# Interface edits in a minibinder against a HigA family antidote protein

The starting design was an 89-residue helical minibinder modelled against an addiction module antidote protein of the HigA family, from Burkholderiales. All structures and binding outcomes here were computed, and none was measured in an experiment.

Target sequence: MITMHPGEYLQVSYMEPHGLTQKDLAASLGVSTAAVSRLLAGKSDLSPEMAVRLQLVFGRSAESWMSMQTSHSLALAKAALDPASVRPIFLGEKDAA

Starting binder sequence: SKKKEEIYKKGKAELEEAINKKLDLYKSELVKNFIKELFESPGFGDSLDKAQEEIETMDNEKDRKEALAILLDIQDGYKKIIKKIKEAQ

The binder lay against the target's N-terminal region, mainly through helix 4. Its Leu68, Leu71, Leu72 and Gln75 gathered around target Ile2, joined by Gln52 from helix 3. Binder Lys65, Ala69 and Asp73 faced the target helix bearing Glu8, Tyr9 and Val12, while Asp73 and Asp76 met target Arg60. From helix 1 and the following loop, Lys22, Leu25 and Tyr26 reached the target between Tyr9 and His18.

Each mutant was made from, and compared with, the best design so far, called the incumbent.

## A69Y, Q75W and D76R

Together, A69Y, Q75W and D76R sharply decreased predicted affinity. Binder Ala69 had nestled against target Met4, Tyr9 and Val12, Gln75 against Ile2, and Asp76 against Arg60 and Ser64. The mutant could not be placed reliably. Crowding by the aromatic rings or repulsion between arginines was plausible, but no single edit could be blamed.

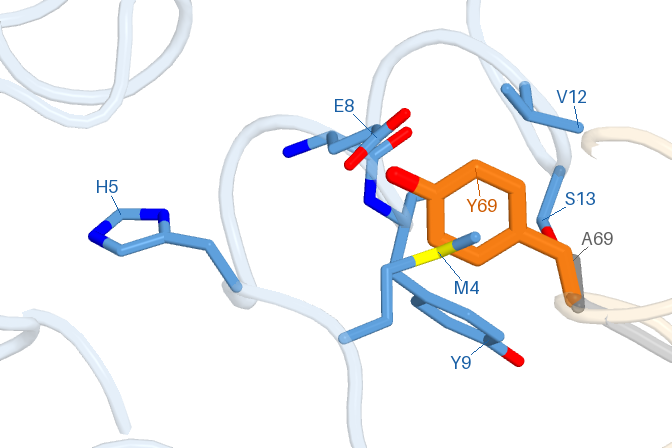
A69Y laid onto the earlier design's pose near target Met4, Tyr9 and Val12, with the old side chain gray, the new one orange and target residues blue. Each close-up shows one of several predicted models, with close polar atoms joined by dashes; only those that persist from model to model count as bonds in the text.

## D76A

The calculation disfavored D76A. The aspartate on helix 4 had rested on target Arg60 and hydrogen-bonded to Ser64, whereas alanine kept no consistent contact. A methyl group was probably too short to reach this patch.

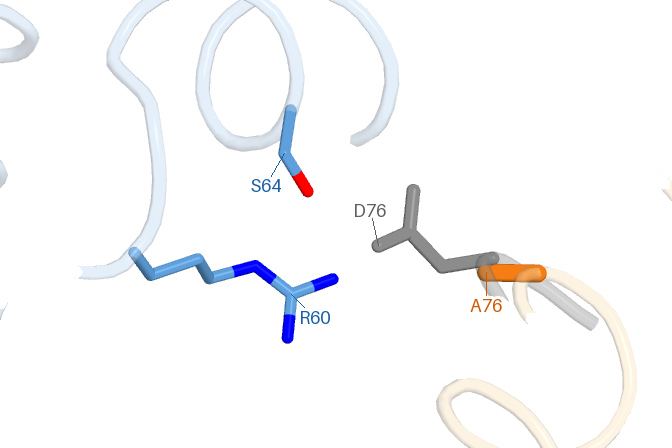
D76A beside target Arg60 and Ser64.

## L72V

L72V left predicted affinity essentially unchanged and was not kept. Leucine had packed against target Ile2 and Met4; valine touched Tyr9 instead. Binder Gln75 gained a hydrogen bond to the Ile2 backbone, while Leu68 lost Ile2 and Asp76 lost its bond to Ser64. These gains and losses may have offset one another.

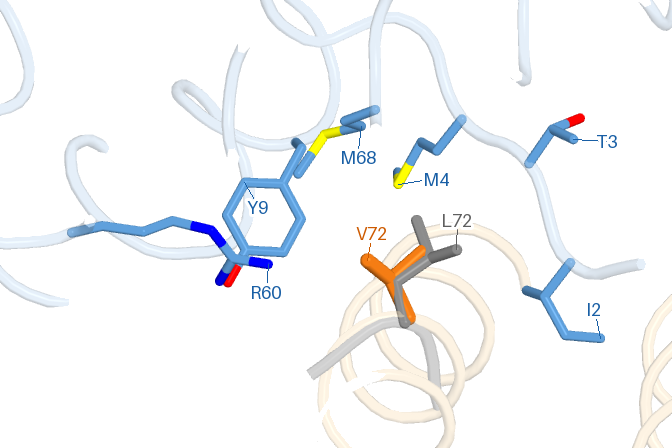
L72V among target Ile2, Met4 and Tyr9.

## K22S, L72F and Q75V

The combination of K22S, L72F and Q75V was strongly disfavored by the calculation. Binder Lys22 had hydrogen-bonded to target Tyr9 and leaned on Ser13, and the shorter serine did neither. Phe72 kept target Ile2 and exchanged Met4 for Tyr9, Arg60 and Met68, while Val75 only grazed Ile2. The ring's wider reach did not rescue the mutant, although the cost of each edit remained unknown.

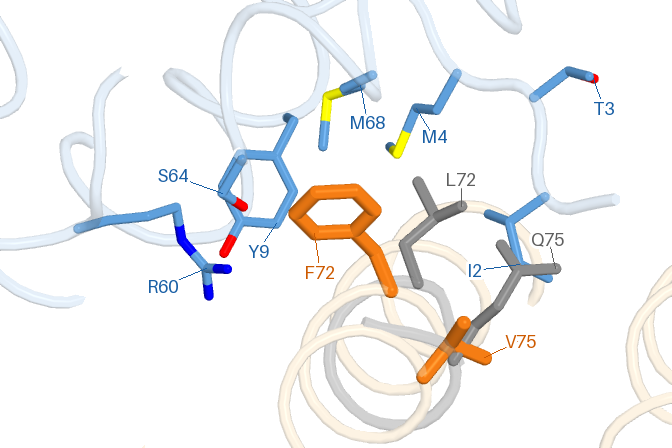
L72F and Q75V near target Ile2, Tyr9, Arg60 and Met68.

## D73V

Predicted affinity fell steeply with D73V. Binder Asp73 had formed a hydrogen bond to target Tyr9 and a salt bridge with Arg60. Valine still touched Tyr9 but could supply neither polar interaction. Binder Lys22 also lost Tyr9 and Ser13, and Asp76 its bond to Ser64, although Gln75 gained one to the Ile2 backbone. The carboxylate appeared to anchor this polar part of the interface.

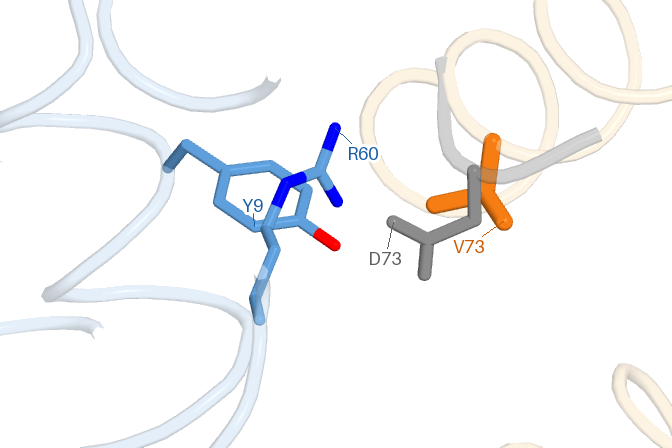
D73V facing target Tyr9 and Arg60.

## A69I

A69I caused a large decrease in predicted affinity. Isoleucine retained the alanine's contacts with target Met4, Tyr9 and Val12 and added Ser13. Around it, however, binder Lys22 lost its packing on Ser13, Tyr26 on Pro17, and Lys65 on Glu8. The branched side chain probably acted as a wedge where a methyl group had let the helices sit close.

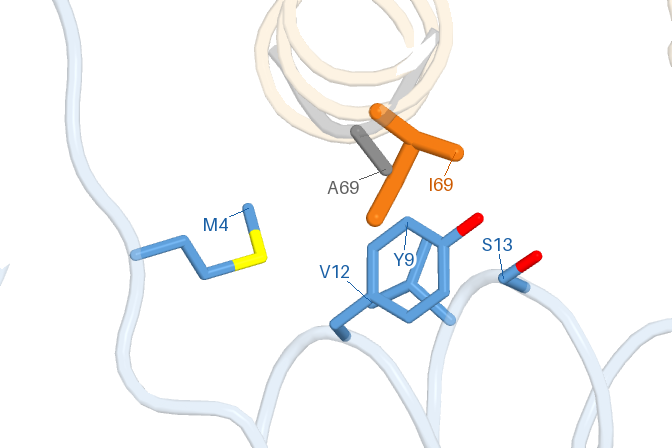
A69I against target Met4, Tyr9, Val12 and Ser13.

## L25K, D73G and D76G

The calculation weighed heavily against the mutant carrying L25K, D73G and D76G, which had no dependable pose. Binder Leu25 had covered target Pro17 and His18, and the aspartates had engaged Tyr9, Arg60 and Ser64. Removing both aspartate side chains echoed the earlier losses at these positions, and glycines may also have loosened helix 4.

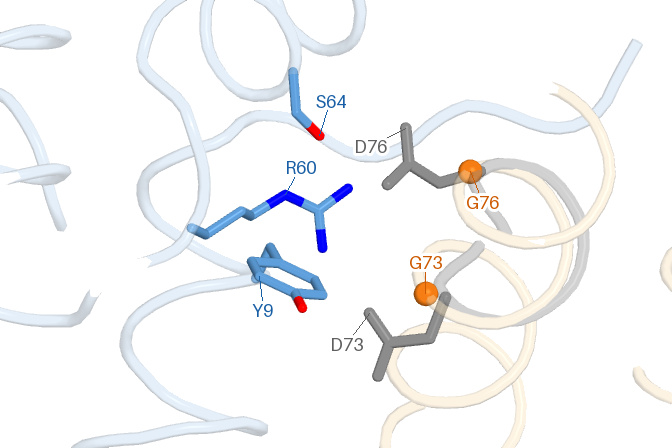
D73G and D76G laid onto the earlier design's pose near target Tyr9, Arg60 and Ser64.

## L72G, D73M and D76L

With L72G, D73M and D76L, predicted affinity dropped markedly and the binder's position became uncertain. The edits removed the leucine that had packed on target Ile2 and Met4, and put nonpolar groups where the aspartates had met Tyr9, Arg60 and Ser64. Loss of Asp73 might have been enough, given D73V, but the effects were not separated.

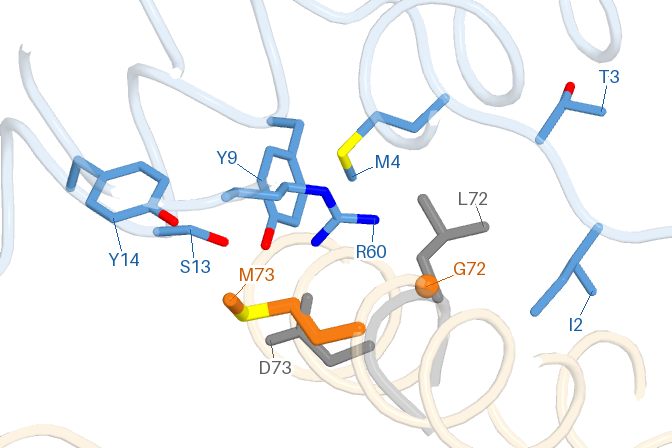
L72G and D73M laid onto the earlier design's pose near target Ile2, Met4, Tyr9 and Arg60.

## L25R, Q52M and L72H

L25R, Q52M and L72H were together strongly disfavored by the calculation. Binder Arg25 kept the leucine's packing on target Pro17 and His18 and added hydrogen bonds to His18 and the Pro17 backbone. Met52 touched Ile2, as glutamine had. His72 gave up Ile2 and Met4 for target Met68. A polar ring may have suited that hydrophobic patch poorly, though histidine was not tested alone.

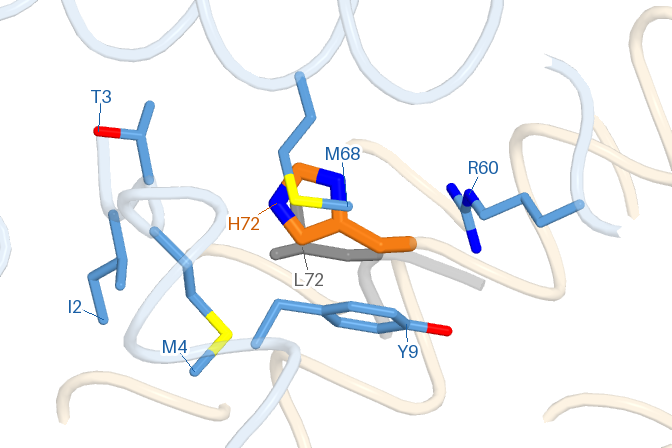
L72H near target Ile2, Met4 and Met68.

## K65E, L68Q and A69M

A large decrease in predicted affinity followed K65E, L68Q and A69M, and no trustworthy pose emerged. Binder Lys65 had formed a salt bridge with target Glu8, which glutamate would be expected to repel. Glutamine replaced a leucine lying on target Ile2 and Met4, and methionine added bulk in the apparently tight space at position 69. Any of these could have contributed.

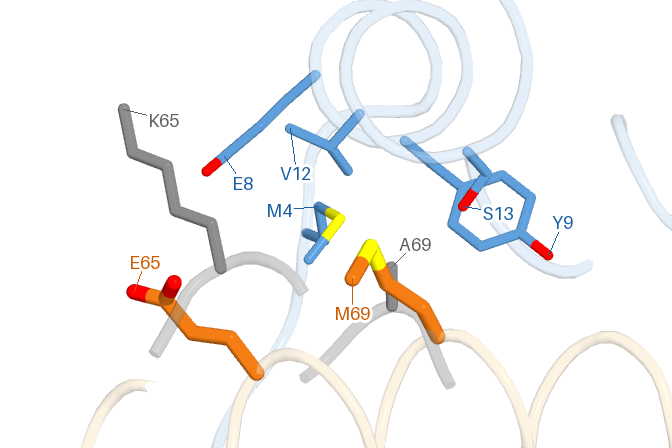
A69M and K65E near target Met4, Glu8, Tyr9 and Val12.

## Q75E

Q75E increased predicted affinity, and this mutant became the incumbent. Glutamine on helix 4 had packed against target Ile2, whereas glutamate only brushed it, and binder Lys22 lost its hydrogen bond to Tyr9. These changes did not explain the gain, but they suggested that neither interaction was essential.

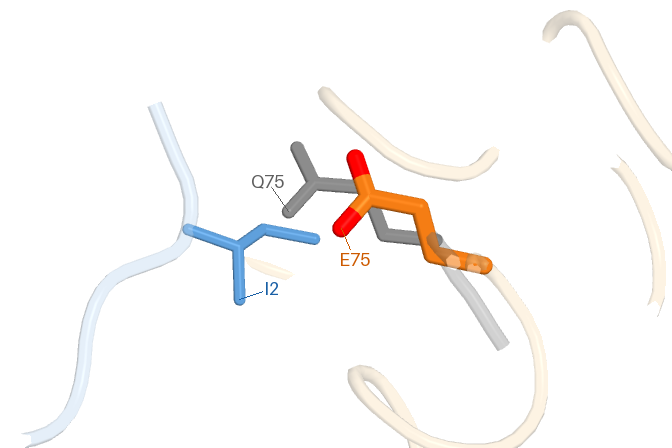
Q75E beside target Ile2.

## Y26K, Q52G and T57K

Added to the Q75E incumbent, Y26K, Q52G and T57K decreased predicted affinity. Binder Tyr26 had hydrogen-bonded to the backbone of target Val12 and rested on Pro17; lysine held neither. Gln52, which in the incumbent bonded to the backbone of target Met1 and Ile2, became a glycine that scarcely reached Ile2. Position 57 made no lasting contact before or after, and binder Lys22 slipped off Ser13. Losses at positions 26 and 52 could both have mattered.

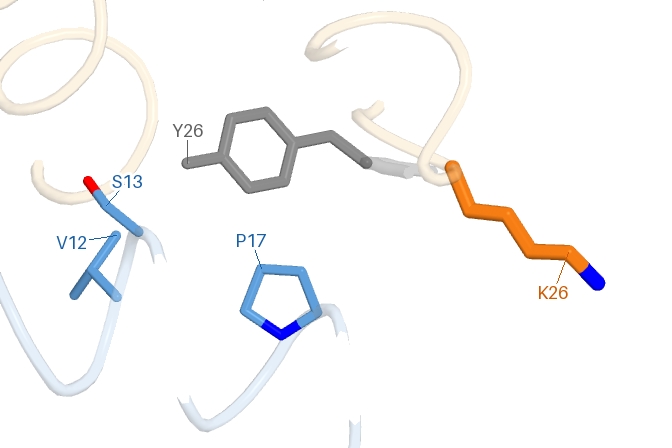
Y26K near target Val12, Ser13 and Pro17.

## L71I

The calculation was indifferent to L71I, so the incumbent stood. Both isomers packed on target Ile2 from helix 4, consistent with their similar size and hydrophobicity. Binder Tyr26 gained packing on Val12, while Gln52 lost its hydrogen bond to the Ile2 backbone.

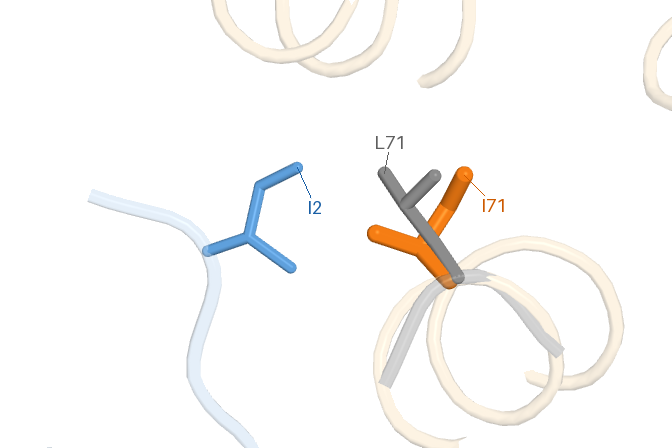
L71I against target Ile2.

## E66T

E66T was favored by the calculation and joined Q75E in the incumbent. Glutamate on helix 4 had lain against target Val12, which threonine hardly touched, and binder Leu68 lost contact with Ile2. The contacts offered no clear explanation. Removing a negative charge from beside a nonpolar side chain, on a target helix that also carried Glu8 and Glu16, may have helped.

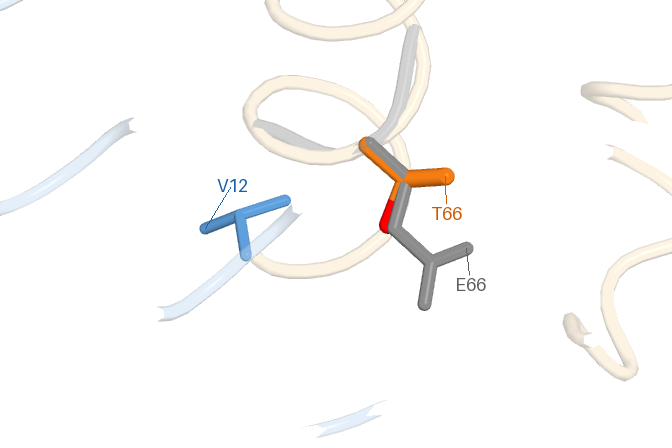
E66T beside target Val12.

## L25Y

Predicted affinity decreased with L25Y, and the edit was dropped. Tyrosine on helix 1 covered target Pro17 and His18, as leucine had. Binder Leu68 regained Ile2, but Lys22 lost the hydrogen bond it made to Ser13 in the incumbent. The larger ring found no new partner and may have displaced its neighbor.

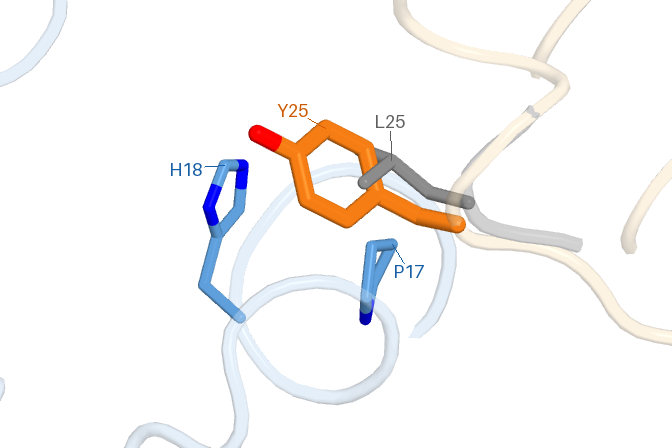
L25Y against target Pro17 and His18.

## D76Y

D76Y made no appreciable difference to predicted affinity and was not adopted. Binder Tyr76 packed on target Arg60 and Ser64, and a hydrogen bond to the Ser61 backbone replaced the aspartate's bond to Ser64. Taken with D76A, this suggested that reaching the patch with a hydrogen-bonding side chain mattered more than negative charge.

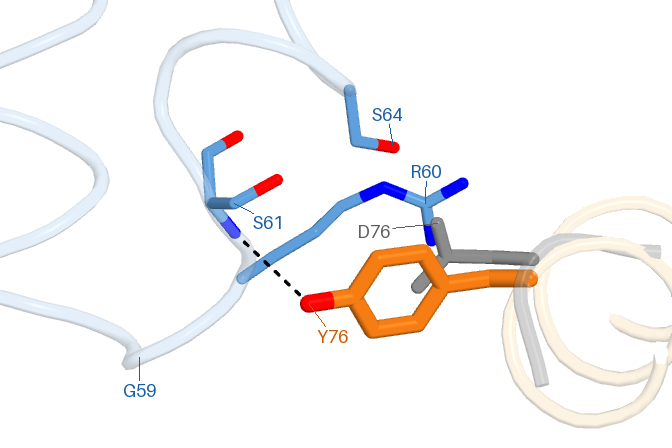
D76Y near target Arg60, Ser61 and Ser64.

## Q52A, L68S and L71W

Q52A, L68S and L71W jointly increased predicted affinity, and all were carried forward. Binder Ala52 gave up the glutamine's backbone hydrogen bonds but packed on target Met1 and Ile2. Ser68 touched Ile2 where leucine had touched Met4, and Trp71 extended the leucine's contact with Ile2 to Met1. Binder Ile55 also reached Ile2, while Lys65 lost its packing on Glu8 and Leu72 a contact with Met68. The smaller side chains may have made room for tryptophan around the target's N-terminus, but no edit could be credited alone.

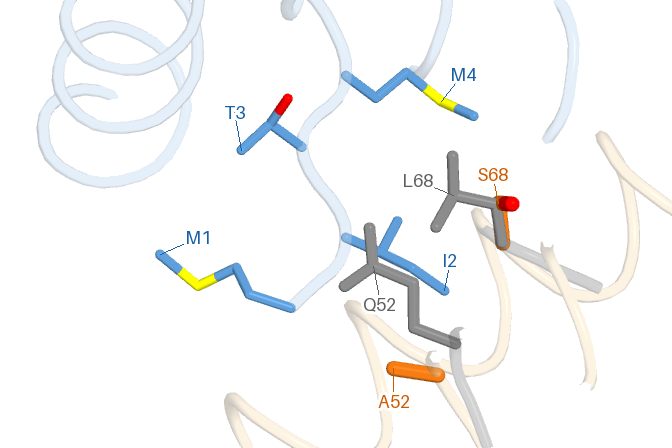
Q52A and L68S near target Met1, Ile2 and Met4.

## The final design

The best design overall carried Q52A, E66T, L68S, L71W and Q75E. Its predicted affinity was far higher than that of the starting design, and its interface was modelled with confidence.

Final binder sequence: SKKKEEIYKKGKAELEEAINKKLDLYKSELVKNFIKELFESPGFGDSLDKAAEEIETMDNEKDRKTASAIWLDIEDGYKKIIKKIKEAQ

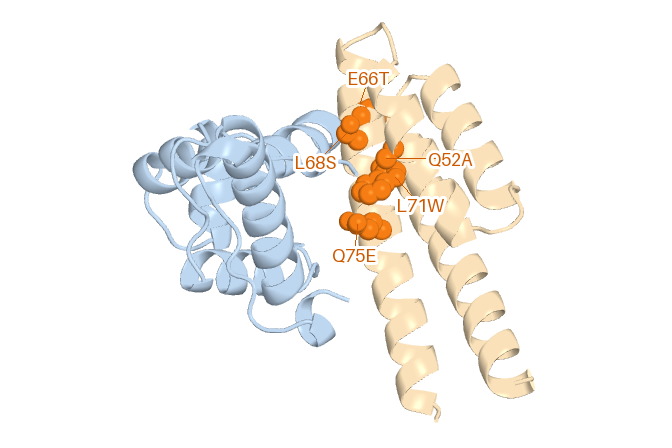
The final complex, with the target pale blue, the binder pale orange and the side chains that differ from the start as orange spheres.

## What this target wants from a binder

The predictions favored a mostly hydrophobic cradle for target Met1, Ile2 and Met4, built from binder Ala52, Ile55, Ser68, Trp71 and Leu72. Tryptophan at 71 was favored alongside small residues at 52 and 68, and was tested only in that company. Position 72 accepted leucine or valine; phenylalanine, histidine and glycine appeared only in strongly disfavored combinations.

At the center, the calculation favored a small alanine at binder position 69, against target Tyr9 and Val12, and aspartate at 73, linking Tyr9 and Arg60. Position 76 did best with a side chain able to reach Arg60 and hydrogen-bond nearby, whether aspartate or tyrosine. Threonine at 66 and glutamate at 75 were preferred despite scant contact, for reasons that remained unclear.

Along the edge, leucine at binder position 25 was favored over tyrosine for covering target Pro17 and His18. Binder Lys22 on Ser13, Tyr26 on the Val12 backbone and Pro17, and Lys65 paired with Glu8 all persisted, although none was edited alone.

The predictions argued most clearly against adding bulk at position 69, losing the carboxylate at 73, and trimming 76 to alanine. Extra contacts at an edited residue were no guarantee of higher predicted affinity, particularly when its neighbors lost theirs.